The target is a DUF1508 domain-containing protein from Roseobacteraceae.

Target sequence: MDGAAKVVDSSLSQAVYVDGFVFDVFIYRLDGDATWTLEVVDEVGGAHIWTTDFASDLDALAAAQTAIRKVGPVAFMSDDGEPTAS

Starting minibinder: SLSEEEIRKIRELLVKKLAKNYPKYPSETVERIVDAFLAGDEEELAKILSPSDFAKITLFLKRQFPYDKKLFLQ

Structure prediction before any mutation:
């Protein structure tokens, strides 16, 4: 049966602030999936979806924070490359 | 409301973002997906996309549309 796929949003989805820049962090999965998708939309509208899934929403949030802080917010927004490569 | 020119520019941005984030789709398929999304044509989207990708990609495009629209509302 082709049931409608439902998106489940994590309550950890949130705005993250680094050096005065805002990043909207979206953590979500399809209903029934065991792993979470991480998507970050930066302040200028750039979209960054991780190619890896996360076992927990806490891990996804930590990965977003780590990537933005490690790369730096300006460089993160300037680079349309894969977030996991950095 | 958005002008035709603004909608065309939003379309281009959505196409670029979808192509970057879902590289498995050929460029002409990416354009079909975005055009169907902007037209609200869920039947066309369902023809192109698996149920899983339908859910994920429509969420992605819905999320990106307001950010691209913001470029023209300031």
């Amino acid at each position: 049966m082709d049931g409608a796929a439902k998106v489940v949003d994590s309550s950890l989805s949130q705005a993250v602030y680094v050096d005065g820049f805002v990043f909207d962090v979206f953590i979500y999965r399809l209903d029934g999936d065991a792993t979470w998708t991480l998507e970050v939309v930066d302040e200028v509208g750039g979209a960054h979806i991780w190619t890896t899934d996360f076992a927990s929403d806490l891990d996804a949030l930590a990965a977003a924070q780590t990537a933005i802080r490690k790369v730096g917010p300006v460089a993160f927004m300037s680079d349309d490359g894969e977030p996991t490569a950095s | 409301s958005l002008s035709e020119e603004e909608i065309r520019k939003i379309r281009e941005l959505l196409v670029k973002k979808l192509a970057k984030n879902y590289p498995k789709y050929p460029s002409e398929t990416v354009e079909r997906i975005v055009d169907a999304f902007l037209a609200g044509d869920e039947e066309e989207l369902a023809k192109i996309l698996s149920p899983s990708d339908f859910a994920k990609i429509t969420l992605f495009l819905k999320r990106q549309f307001p950010y691209d629209k913001k470029l023209f509302l300031q």

All structures and outcomes here are computed predictions, and none has been confirmed by experiment.

## Trial 1: Ser52

What happens when binder Ser52, in helix 4, becomes Asp? The starting design has no reliable placement on the target, so the serine's contacts are unknown.

The result is a predicted gain, and this design becomes the reference, the best so far and the basis for further mutations. Asp52 rests against target Leu30, though that contact alone hardly explains why the binder settles into place.

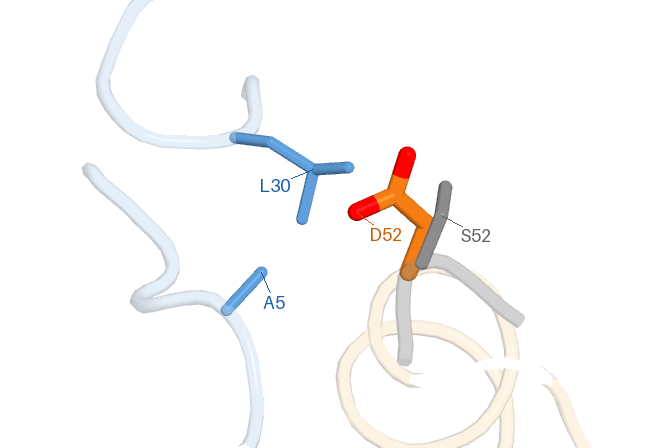
Ser52 to Asp, with the old side chain gray, the new one orange, and target Ala5 and Leu30 blue. Throughout, dashed lines are the polar contacts of just the one model drawn; the text follows the consensus of the predictions, so the two can differ.

## Trial 2: Phe54 and Gln64

How do Phe54 to Tyr and Gln64 to Arg fare together in binder helix 4? Phe54 lies against target Ala4, and Gln64 hydrogen-bonds to target Glu39.

They bring a large predicted loss and are dropped. The binder no longer docks convincingly. An added hydroxyl at a nonpolar contact or a disrupted hydrogen bond could be responsible, but the pair cannot separate these.

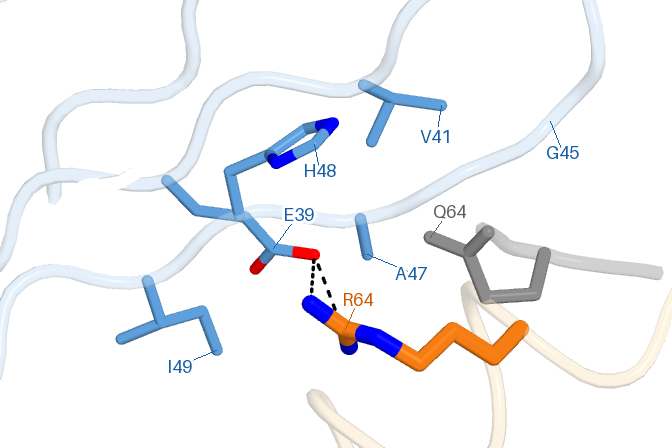
Gln64 to Arg, with target residues including Glu39, Val41 and Ala47.

## Trial 3: Asn21

What does Asn21 to Arg do in binder helix 1? The asparagine hydrogen-bonds to the backbone of target Ala47 and Ile49 and sits against Ile49.

The predicted loss is large, so Asn21 stays. The variant's placement is uncertain. A short amide can both donate and accept hydrogen bonds along a strand's backbone, a fit that the long arginine probably cannot reproduce.

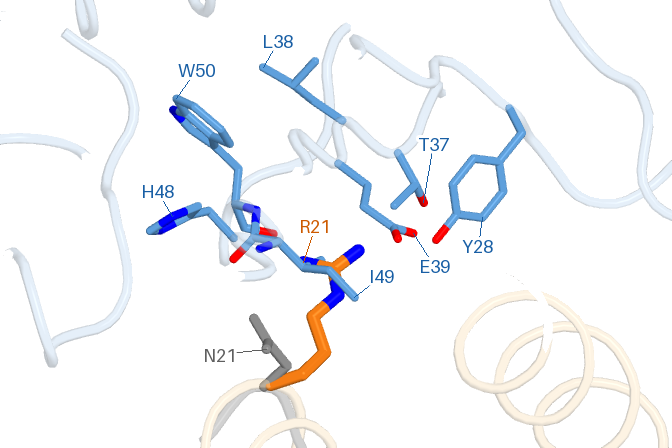
Asn21 to Arg, laid onto the earlier design's pose, with target residues including His48, Ile49 and Trp50.

## Trial 4: Gln64

What follows from Gln64 to Trp, which replaces a binder side chain hydrogen-bonded to target Glu39?

A large predicted loss follows, and the reference stands. No dependable complex emerges. Tryptophan is bulky and rigid, and likely cannot offer a hydrogen bond where the flexible glutamine does.

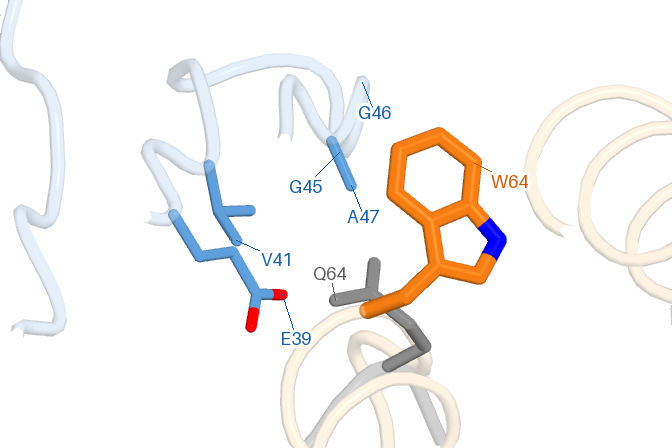
Gln64 to Trp, with target Glu39, Val41, Gly45, Gly46 and Ala47.

## Trial 5: Pro51

How does the binder respond to Pro51 to Asn in helix 4? The proline only grazes the target from Asp2 through Ala5.

This mutation gives a large predicted loss and is discarded. The binder has no clear position afterward. Such faint contacts explain little, so the proline may matter more for shaping the binder's own backbone.

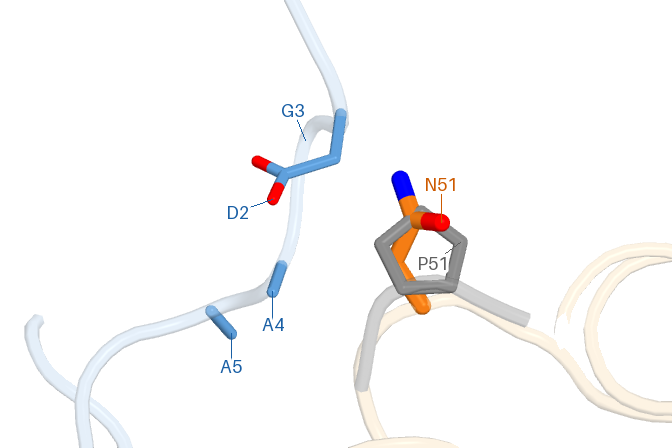
Pro51 to Asn, with target Asp2, Gly3, Ala4 and Ala5.

## Trial 6: Ser1

What comes of Ser1 to Asn at the binder's N-terminus, where the serine makes no lasting contact with the target?

The prediction is essentially unchanged, and Ser1 is retained. Asparagine also stays clear of the target, consistent with a mild polar swap at a chain end.

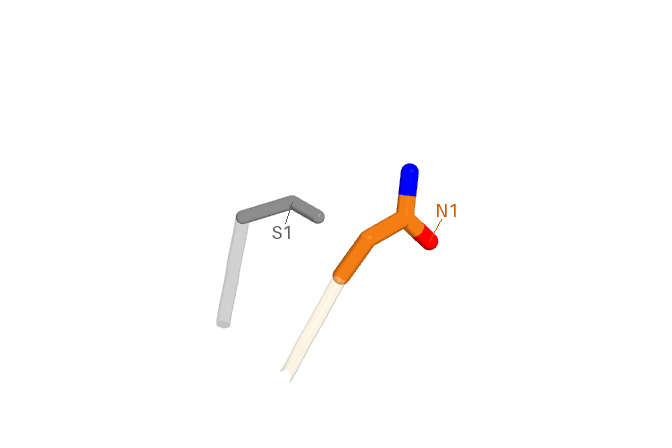
Ser1 to Asn, with no target residue close enough to draw.

## Trial 7: Leu59

What is the effect of Leu59 to Lys in binder helix 4? The leucine nestles against target Val7 and Tyr28.

It is a predicted loss, and the reference keeps its leucine. The variant cannot be placed with confidence. These target strand residues offer a largely hydrophobic surface, where burying a charge is probably costly.

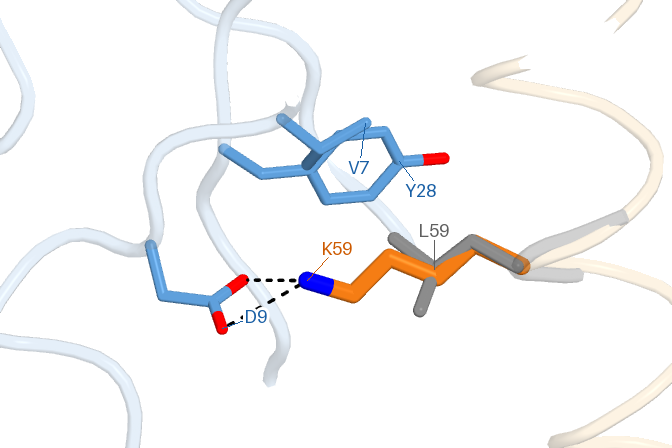
Leu59 to Lys, with target Val7, Asp9 and Tyr28.

## Trial 8: Pro23

What happens with Pro23 to Ile, at a binder loop position with no consistent target contact?

The design suffers a large predicted loss and is set aside. Its docking becomes unreliable, which direct contacts do not explain. Proline may hold the loop in a shape that presents nearby binder Asn21 to the target.

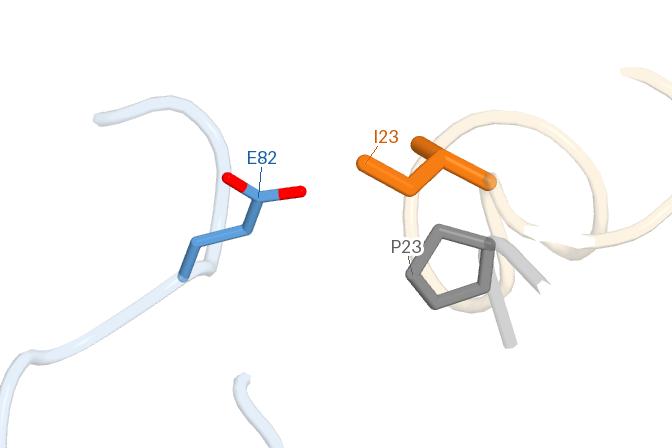
Pro23 to Ile, with target Glu82.

## Trial 9: Arg63

How does Arg63 to Gln play out in binder helix 4? The arginine lies against target Phe26 and forms a salt bridge with target Glu39.

The prediction comes out about level, so the reference keeps Arg63. Gln63 has no persistent target contact, and the binder adopts a different pose. The tie therefore does not show that arginine is dispensable in the original arrangement.

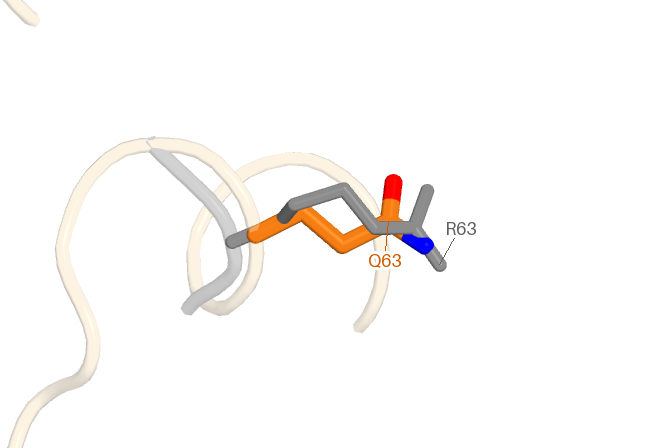
Arg63 to Gln, with the old binder laid onto the new pose and no target residue near enough to draw.

## Trial 10: Leu59

What does Leu59 to Val do where the binder meets target Val7 and Tyr28?

It yields a large predicted gain, and Val59 joins Asp52 in the reference. Valine keeps the contact with target Val7 but gives up Tyr28. Taken with the lysine result, this suggests that the site suits a compact hydrophobic side chain, perhaps because the helix can then seat more comfortably.

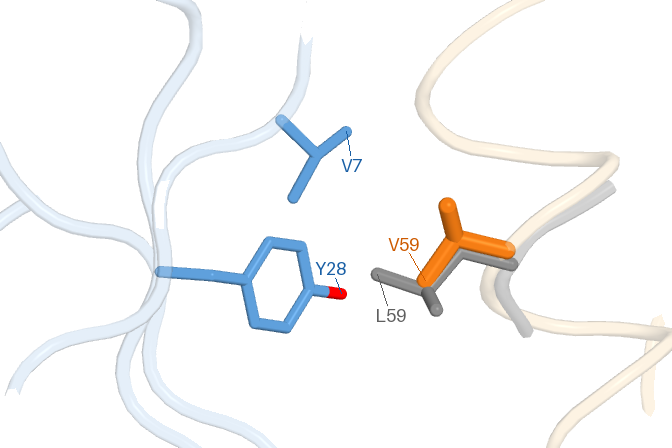
Leu59 to Val, with target Val7 and Tyr28.

## Trial 11: Leu38

How does Leu38 to Ile fare in binder helix 2, where the leucine has no regular contact with the target?

A predicted loss results, and Leu38 stays. Isoleucine makes no such contact either, so the cause is likely indirect. Its branching near the backbone may disturb the helix or the binder's internal packing.

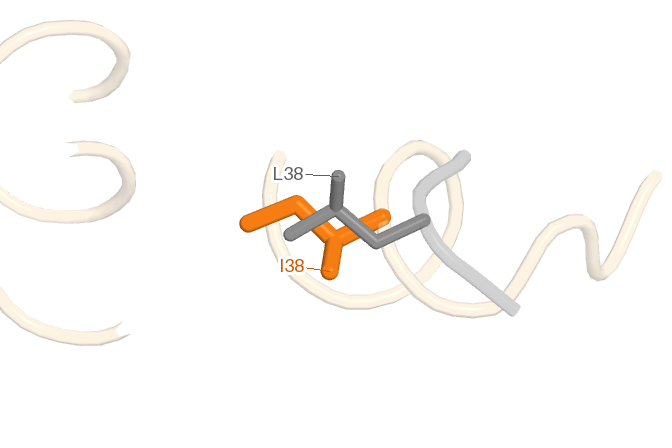
Leu38 to Ile, with no target residue within drawing range.

## Trial 12: Ala46 and Pro66

What happens when the binder takes both Ala46 to Lys in helix 3 and Pro66 to Lys in helix 4? Neither original residue holds a contact with the target.

Together they give a predicted gain, and both enter the reference. Neither lysine engages the target consistently. Removing a proline may steady helix 4, and added positive charge may suit this acidic target, but neither mutation can be credited alone.

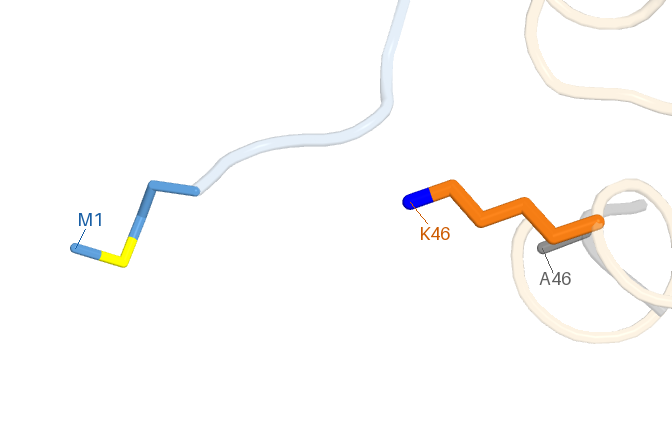
Ala46 to Lys, with target Met1.

## Trial 13: Arg63

What follows from Arg63 to Lys? In the reference, this binder arginine leans on target Phe26 and Glu39 and forms a salt bridge with the latter.

The outcome is a large predicted loss, so Arg63 remains. The variant finds no trustworthy placement despite keeping the charge. Since glutamine also fails to preserve the pose, this arrangement probably depends on arginine's reach and flat guanidinium group.

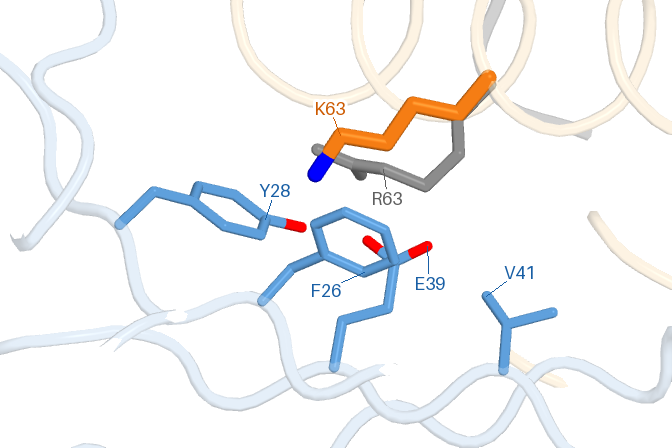
Arg63 to Lys, laid onto the earlier design's pose, with target Phe26, Tyr28, Glu39 and Val41.

## Trial 14: Phe72

What is the effect of Phe72 to Ile, near the end of binder helix 4, where the ring makes no sustained target contact?

A predicted gain carries Ile72 into the reference. It too stays off the target, so contacts do not account for the result. The effect may lie within the binder's own fold.

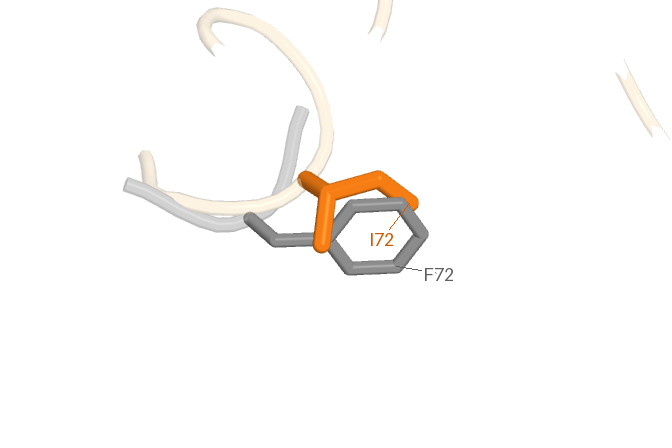
Phe72 to Ile, with no target residue close enough to show.

## Trial 15: Asn21

How does Asn21 to Arg fare in the present reference? Binder Asn21 still touches target Ile49 and hydrogen-bonds to the backbone of Ala47 and Ile49.

Again there is a large predicted loss, and the mutation is dropped. The binder's position becomes uncertain, as in trial 3. The same result in both backgrounds strengthens the inference that these backbone hydrogen bonds anchor the pose.

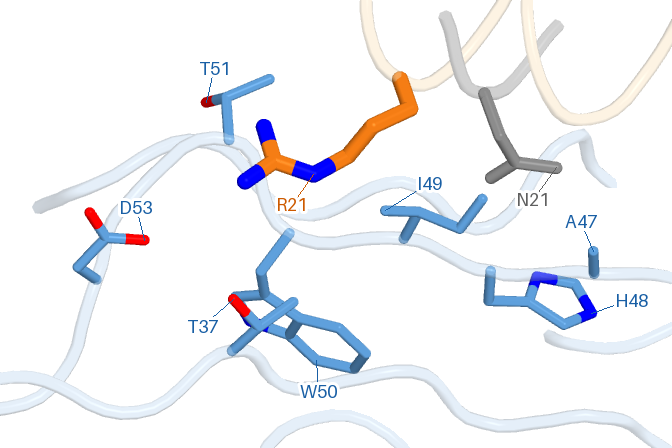
Asn21 to Arg, with target residues including Ala47, His48 and Ile49.

## Trial 16: Leu38 and Asp52

What comes of pairing Leu38 to Ile with Asp52 to Arg? Binder Leu38 has no stable target contact, while binder Asp52 rests on target Leu30.

There is no appreciable predicted change, and neither mutation is kept. Arg52 still meets Leu30 and adds a salt bridge to target Asp33. That might offset the cost of Ile38 seen earlier, but Arg52 is not tested alone. Position 52 does not appear to require a negative charge.

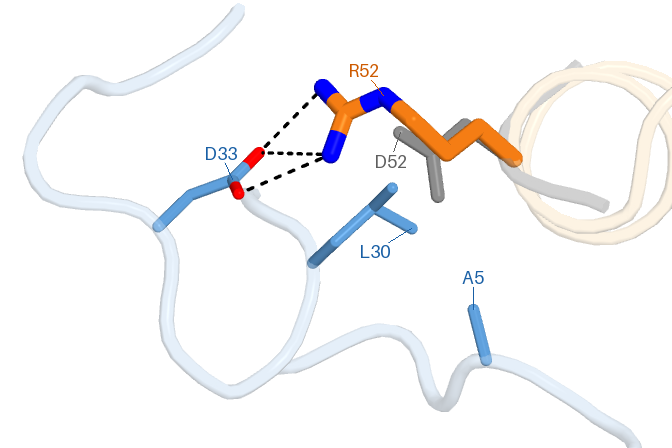
Asp52 to Arg, with target Ala5, Leu30 and Asp33.

## The best design

The design from trial 14 is the best overall, with a large predicted gain over the start and a confidently modelled interface. It carries Ser52 to Asp, Leu59 to Val, Ala46 to Lys, Pro66 to Lys and Phe72 to Ile.

Final sequence: SLSEEEIRKIRELLVKKLAKNYPKYPSETVERIVDAFLAGDEEELKKILSPDDFAKITVFLKRQFKYDKKLILQ

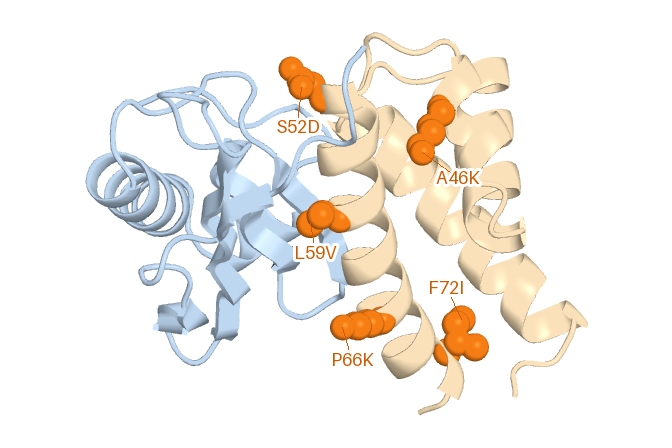
The final complex, with the target pale blue, the binder pale orange and side chains that differ from the start as orange spheres.

## What this target wants

The predictions favor a binder that meets the target's strands with helices 1 and 4. In helix 1, they favor a short amide at binder position 21, bonded to the backbone of target Ala47 and Ile49. In helix 4, they favor a compact hydrophobic residue at 59 against target Val7, arginine at 63 against target Phe26 and Glu39, and glutamine at 64 bonded to Glu39. At binder position 52, beside target Leu30, Asp is preferred to Ser, and Arg may also serve.

Other modelled contacts are untested by mutation. Binder Lys17, Lys20 and Lys56 hydrogen-bond to target Gly45, to Ala47 and His48, and to Thr37, respectively, and binder Ala55 meets target Ala5. The binder's aromatic Tyr22 and Phe60 cover target Ile49, while its Tyr67 lies against target Phe26 and Val41 and hydrogen-bonds to Asp24.

Within the binder, the predictions argue against Arg at 21, Lys at 59 or 63, Trp at 64, Tyr54 paired with Arg64, and Ile38 on its own. They also favor keeping Pro23 and Pro51, which seem to support the interface while making little or no contact themselves.